The starting design was a nanobody set against a helical patch of a DUF309 domain-containing protein from Bradyrhizobium. All structures and binding effects here are model predictions, and experiments might show something different.

Target sequence: MEGLRGPLPHLRYGLALNDRGYFWESQEVLEAVWAAAPQGGRERILLRACIQIANANLRLRMQKAHSAARLFGDALGELRSLTSRKAAPAGDGFVESFPIPALTALLQAKLGRPQLSKADWIAISAIVRS

Starting nanobody: QVQLQESGGGLVQAGGSLRLSCTVSGRDFSIGTMGWFRQAAGKGREFVAAMGPLLGRTYHTDSVKGRFTISKDSAKNTMYLQMNSLKPEDTAVYYCAHRLSVLDATKPEEYENWGQGTQVTVSS

The two are predicted to dock like this:
């Protein structure tokens, strides 16, 4: 039986909430993980991007496509700034194993569409698992 | 759409207390971040306090920390600002505001819905 310790189980839970359509609740859980992460670390940048994606998914459900596109763009900017930063010498936990290129490509594809719709929400946990 | 209405403002002597209320229409109260801002004559809107996400975390600007307490009663769809030890510098129109994000709670430009405001006047 695996014990749930540190931030990784809460990260997985927050991402799973998003993928099950609990977009606001996902933001709440991920913000808690964000608050516990090292200040100035790559973890906070990644978590902020995930929160912005969950918020964009909420906006798409509410048929606020322009707000969602802005949030996807913000998340893309965060991920791009992340790839220009170096990992801490002791490593930065879940960031090193996170599929940042895949999520970046998906955000770019969504932003390339002329108009986002409800169907364009992003399932983050599925990307992480693959 | 979220609709907000403030109440509880008024005239009070320095050192006194007031409790402001912000009643929220609809089910959007359980979704989003709520905050209090104030605007003194001739100035921009200043962050006062906000309620964070599920963990009950609150944020207060330094000048009100220890004197003002933000809270909510979800059953009544109402947010409160308890203001104690009031000073003349606290004189302003107080606004409640709502946003659909957990991040950047202190920036007024990030809030999507605003009440019409309630005047608080603190005399010396």
């Amino acid at each position: 039986m695996e014990g749930l310790r540190g931030p990784l189980p809460h990260l997985r839970y927050g991402l799973a909430l998003n993928d099950r359509g609990y977009f606001w609740e996902s933001q709440e859980v991920l913000e808690a993980v964000w608050a516990a992460a090292p200040q100035g670390g790559r973890e906070r940048i990644l978590l902020r991007a995930c929160i912005q994606i969950a918020n964009a998914n909420l906006r798409l459900r509410m048929q606020k496509a322009h707000s969602a596109a802005r949030l996807f763009g913000d998340a893309l900017g965060e991920l791009r700034s992340l790839t220009s930063r170096k990992a801490a010498p002791a490593g930065d936990g879940f960031v090193e194993s996170f599929p940042i290129p895949a999520l970046t490509a998906l955000l770019q594809a969504k932003l390339g569409r002329p108009q986002l719709s409800k169907a364009d929400w992003i399932a983050i946990s599925a990307i992480v698992r693959s | 759409q979220v609709q907000l209405q403030e109440s509880g403002g008024g005239l009070v002597q320095a050192g006194g207390s007031l409790r402001l209320s912000c009643t929220v229409s609809g089910r959007d109260f359980s979704i989003g971040t709520m905050g209090w801002f104030r605007q003194a004559a001739g100035k921009g809107r200043e962050f006062v306090a906000a309620m964070g996400p599920l963990l009950g975390r609150t944020y207060h600007t330094d000048s009100v920390k220890g004197r003002f307490t933000i809270s909510k009663d979800s059953a009544k769809n109402t947010m409160y600002l308890q203001m104690n030890s009031l000073k003349p510098e606290d004189t302003a129109v107080y606004y409640c505001a709502h946003r659909l994000s957990v991040l950047d709670a202190t920036k007024p430009e990030e809030y999507e819905n605003w009440g019409q405001g309630t005047q608080v006047t603190v005399s010396s």

Residues are numbered sequentially along each chain. In the binder's CDR3, Leu100 lay against target Met62 and hydrogen-bonded through its backbone to Asn55 and Arg59. Binder Val102 rested on target Trp24, Gln27 and Glu31, and Leu103 on Arg48 and Ile51. Binder Asp104 and Glu112 formed salt bridges with target Arg48 and Arg59, respectively. Ile31 in CDR1 met target Trp24, while Leu54 in CDR2 met target Glu28. Each variant was compared with the parent sequence, meaning the best design up to that point.

Proline in place of Gly32, in CDR1, was strongly disfavored by the calculation. Glycine had only grazed target Trp24, and the variant could not be placed reliably. Proline's ring may have forbidden a backbone shape the loop needed.

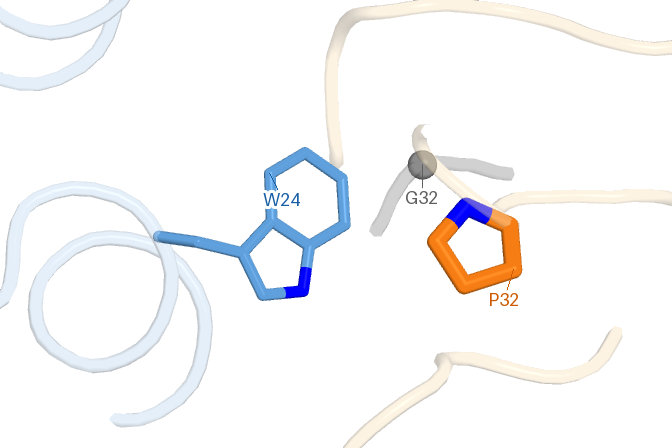
Proline replacing Gly32 near target Trp24, with the old side chain gray, the new one orange and target residues blue. Only one of the repeated predictions is pictured each time, with dashes for its possible hydrogen bonds; the text counts only contacts that most of the models share.

With glutamine in place of Leu100, the nanobody was predicted to bind much worse. Leucine had covered target Met62, and glutamine left no dependable binding position. A polar amide probably suited that greasy surface poorly.

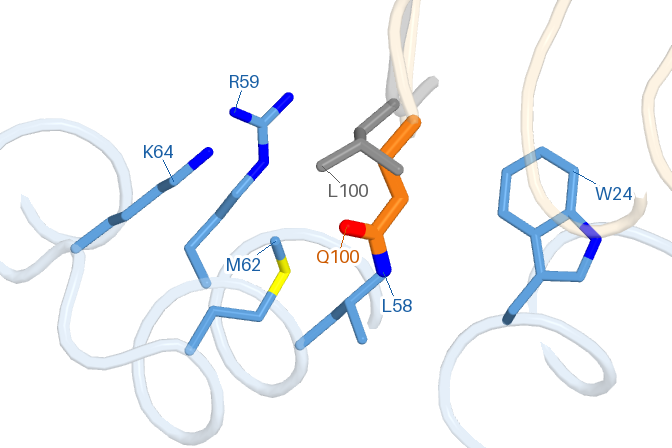
Glutamine replacing Leu100, overlaid on the parent's pose, near target Trp24, Leu58, Arg59 and Met62.

Glutamate in place of Leu103 was predicted to bind far more weakly, and its placement was uncertain. Although target Arg48 offered a positive charge, leucine had also lain against Ile51, suggesting that this spot called for nonpolar contact.

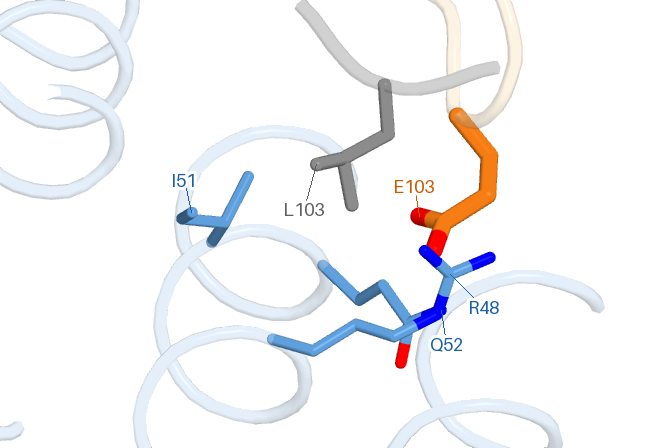
Glutamate replacing Leu103, overlaid on the parent's pose, near target Arg48, Ile51 and Gln52.

The calculation disfavored glycine in place of Ile31. The swap removed the side chain that had leaned on target Trp24, and no trustworthy pose emerged. Lost hydrophobic contact or a looser CDR1 could have been responsible.

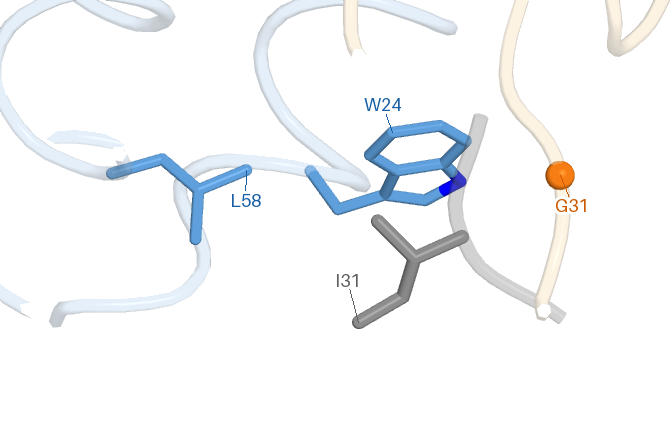
Glycine replacing Ile31 near target Trp24 and Leu58.

A variant combining alanine in place of Pro53, isoleucine in place of Val102 and glutamate in place of Leu103 was predicted to bind much worse. Pro53, in CDR2, had skimmed target Glu28, while the other two were central CDR3 contacts. The model found no reliable arrangement. Because the glutamate had been heavily disfavored alone, little could be learned about its companions.

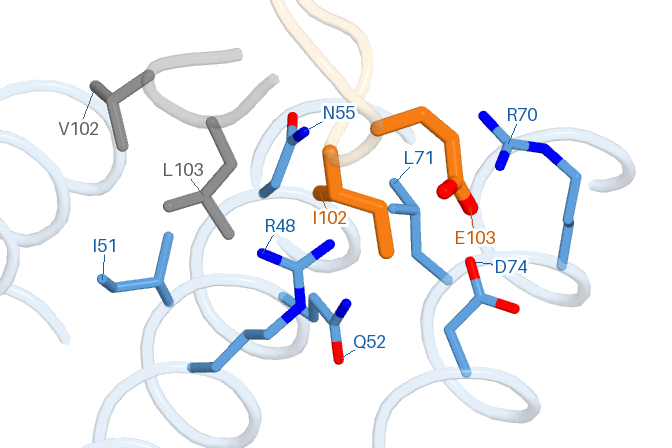
Isoleucine replacing Val102 and glutamate replacing Leu103, overlaid on the parent's pose, near target Arg48, Ile51, Gln52 and Asn55.

Phenylalanine in place of Asp28, in CDR1, was predicted to bind better and was carried forward. Aspartate had made no consistent contact, whereas the ring just reached target Met62, and binder Val102 gained contact with target Ile51. The swap may have helped seat the neighboring CDR3.

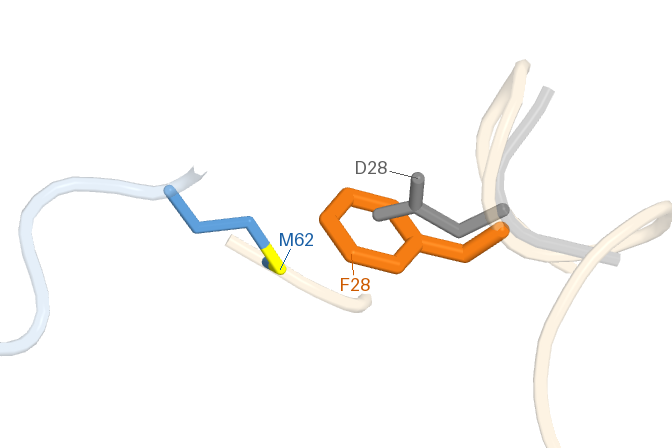
Phenylalanine replacing Asp28 near target Met62.

Asparagine in place of Gly56, in CDR2, was predicted to bind more weakly. Glycine's faint contact with target Glu28 disappeared, as did the backbone hydrogen bonds from binder Leu54 and Leu55 to that glutamate. Leu54 also left target Glu25. Glycine probably allowed a turn that presented the backbone to this acidic patch.

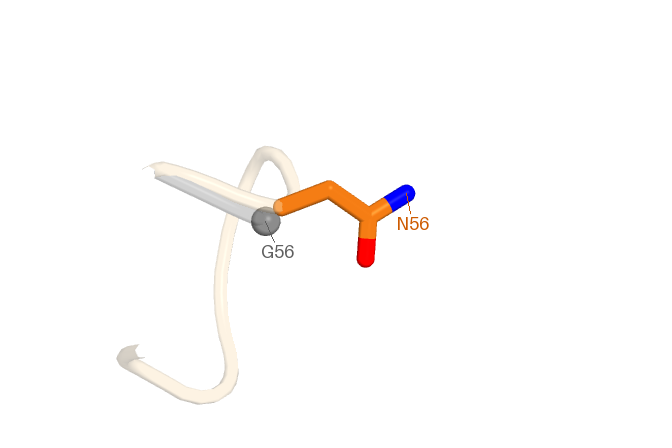
Asparagine replacing Gly56, with the old binder overlaid on the new pose.

Isoleucine in place of Ser101, in CDR3, was heavily disfavored. Serine had sat lightly against target Trp24, Gln27 and Asn55, and the variant had no well-defined pose. There was probably too little room for a larger, branched side chain.

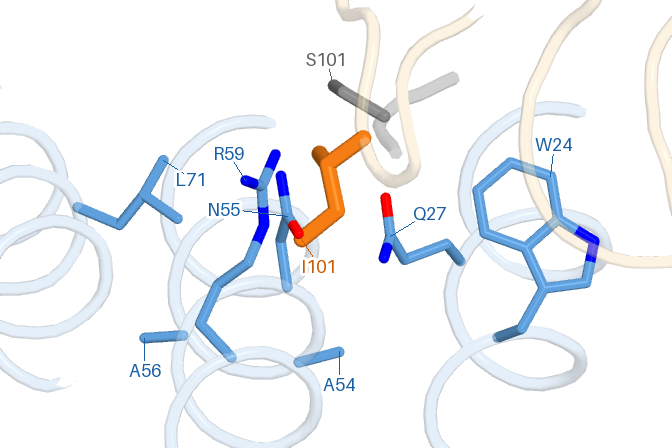
Isoleucine replacing Ser101, overlaid on the parent's pose, near target Trp24, Gln27, Asn55 and Arg59.

Predicted binding was much worse with isoleucine in place of Leu100. The backbone bonds to target Asn55 and Arg59 and the contact with Met62 survived, but packing against Arg59 did not. Binder Val102 also lost a backbone bond to target Gln27, and Leu54 slipped off target Glu25. Hydrophobicity alone seemed insufficient: branching next to the backbone may have disturbed the fit.

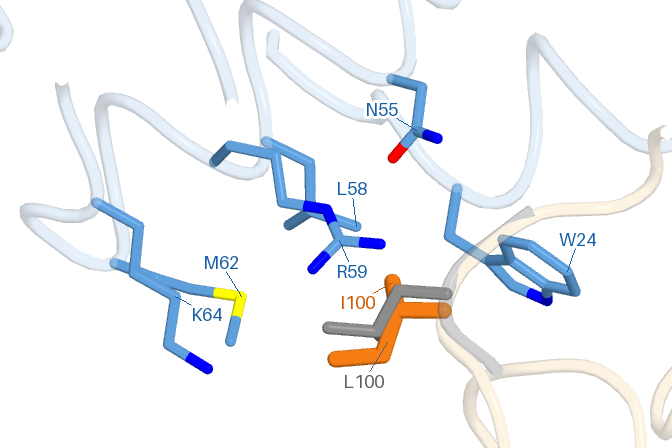
Isoleucine replacing Leu100 near target Asn55, Leu58, Arg59 and Met62.

The calculation strongly disfavored isoleucine in place of Glu112. Isoleucine could not reproduce the salt bridge to target Arg59, and the variant's position was unresolved, suggesting that this charge pair helped anchor CDR3.

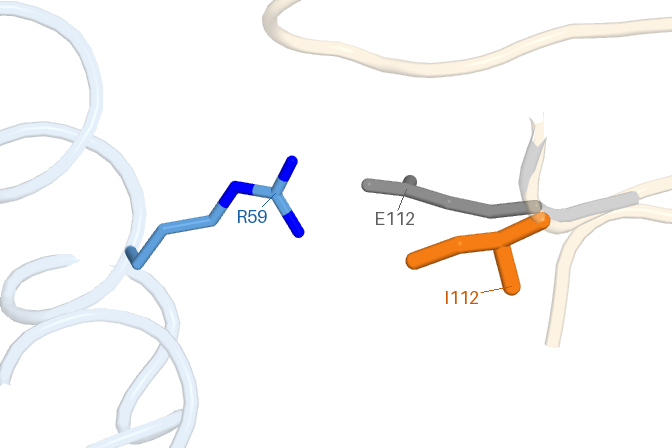
Isoleucine replacing Glu112, overlaid on the parent's pose, near target Arg59.

Lysine in place of Glu110, in CDR3, was favored and joined the parent sequence. Neither residue touched the target consistently, so the contacts did not explain the gain.

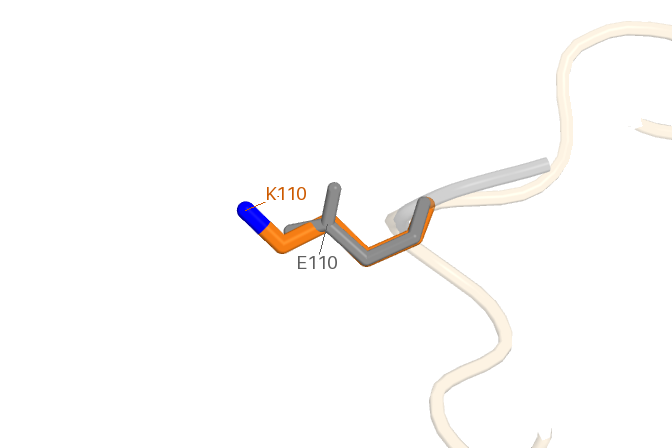
Lysine replacing Glu110, with no target residue close enough to draw.

Tyrosine in place of Leu103 was predicted to bind far more weakly. It kept target Arg48 and Ile51 and reached Trp34, but gave up leucine's contact with Gln52. Binder Asp104 lost its salt bridge to target Arg48, and Val102 lost its hold on target Ile51 and its backbone bond to Gln27. The bulky ring appeared to displace its neighbors.

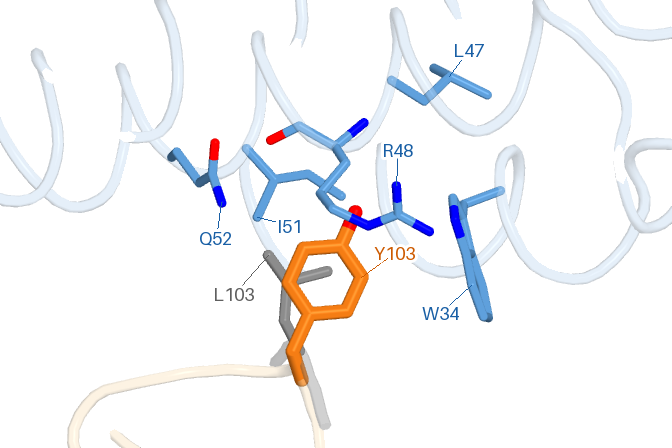
Tyrosine replacing Leu103 near target Trp34, Arg48, Ile51 and Gln52.

With serine in place of Gly52, in CDR2, the nanobody was predicted to bind more tightly, and the swap was kept. Where glycine had only brushed target Glu28, serine rested against it and formed a hydrogen bond, as suits a small hydroxyl beside a carboxylate. This apparently outweighed the loss of the backbone bond from binder Leu100 to target Arg59.

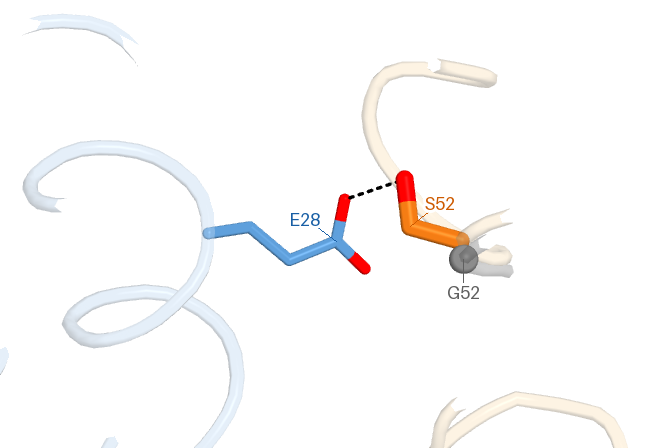
Serine replacing Gly52 near target Glu28.

Arginine in place of Tyr59, alanine in place of Arg99 and phenylalanine in place of Leu100 were together predicted to bind better, and all entered the parent sequence. In CDR2, the new arginine turned tyrosine's hydrogen bond with target Glu31 into a salt bridge, and binder Arg57 gained packing against the same glutamate. CDR3 position 99 made no lasting contact before or after. Phenylalanine covered target Leu58, Arg59 and Met62, as leucine had, while its backbone bond moved from Asn55 to Gln27. Binder Ser52 lost its hydrogen bond to target Glu28. No single swap could be credited.

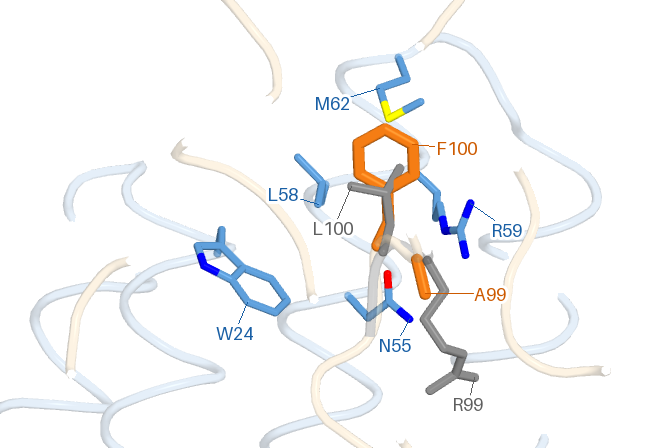
Phenylalanine replacing Leu100 and alanine replacing Arg99 near target Trp24, Leu58, Arg59 and Met62.

Methionine in place of Arg57 was predicted to bind much worse. This CDR2 arginine had lain along target Glu31 and formed a salt bridge with it, and without it the model could not settle on a pose. Methionine offered length but no charge, which was probably the missing ingredient.

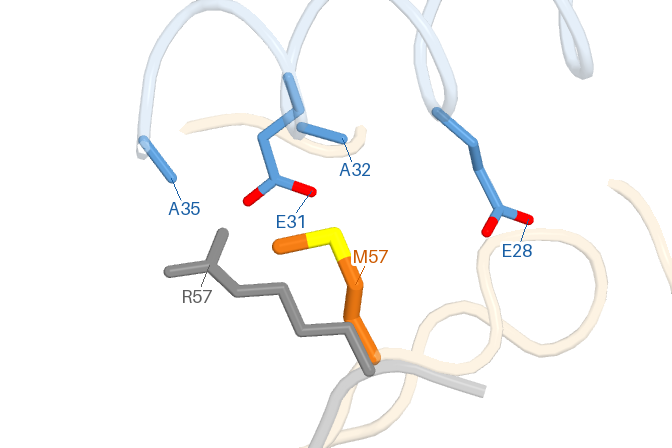
Methionine replacing Arg57, overlaid on the parent's pose, near target Glu28, Glu31, Ala32 and Ala35.

Tryptophan in place of Leu54 left predicted binding about the same and was not adopted. It preserved the contacts with target Glu25 and Glu28, including the backbone bond, and also reached Leu17 and Val29. The site seemed to accept bulk without rewarding it.

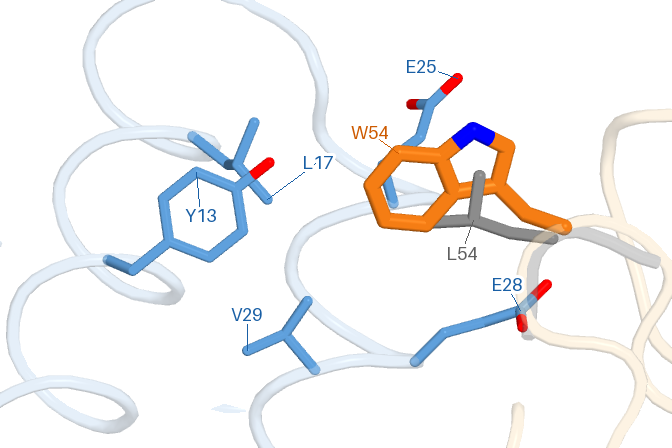
Tryptophan replacing Leu54 near target Leu17, Glu25, Glu28 and Val29.

The best design overall carried binder Phe28, Ser52, Arg59, Ala99, Phe100 and Lys110. It was predicted to bind far better than the starting nanobody, with a confidently modelled interface.

Final sequence: QVQLQESGGGLVQAGGSLRLSCTVSGRFFSIGTMGWFRQAAGKGREFVAAMSPLLGRTRHTDSVKGRFTISKDSAKNTMYLQMNSLKPEDTAVYYCAHAFSVLDATKPEKYENWGQGTQVTVSS

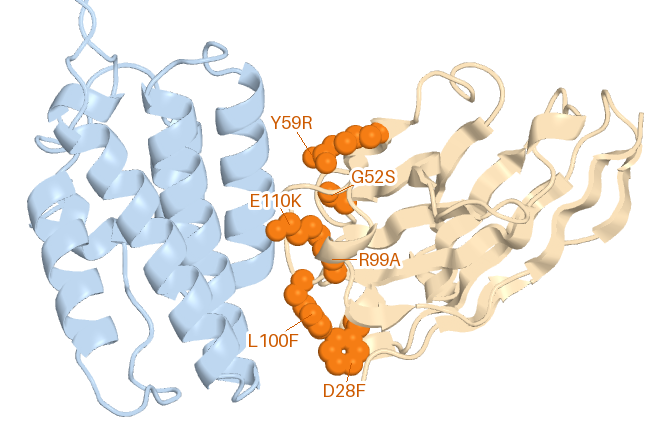
The whole final complex, with the target pale blue, the binder pale orange and side chains that differ from the start as orange spheres.

For this target, the predictions favored a hydrophobic CDR3 core flanked by charge pairs. Binder position 100 suited leucine or, alongside other swaps, phenylalanine over target Leu58, Arg59 and Met62. Val102 and Leu103 covered the surface around target Trp24 and Ile51, with binder Ile31 also on Trp24 and Phe28 favored nearby. Acidic residues at binder 104 and 112 met target Arg48 and Arg59, while arginines at binder 57 and 59 met target Glu31. Target Glu28 was best served by serine at binder 52 and the backbone of binder 54 and 55, with glycine retained at 56. Lysine at 110 was favored for reasons the contacts left open.

In the binder, the predictions argued against polar or beta-branched side chains at 100, acidic or bulky aromatic ones at 103, and extra bulk at 101. They also disfavored proline at 32, glycine at 31, asparagine at 56, and removing the charge at 57 or 112.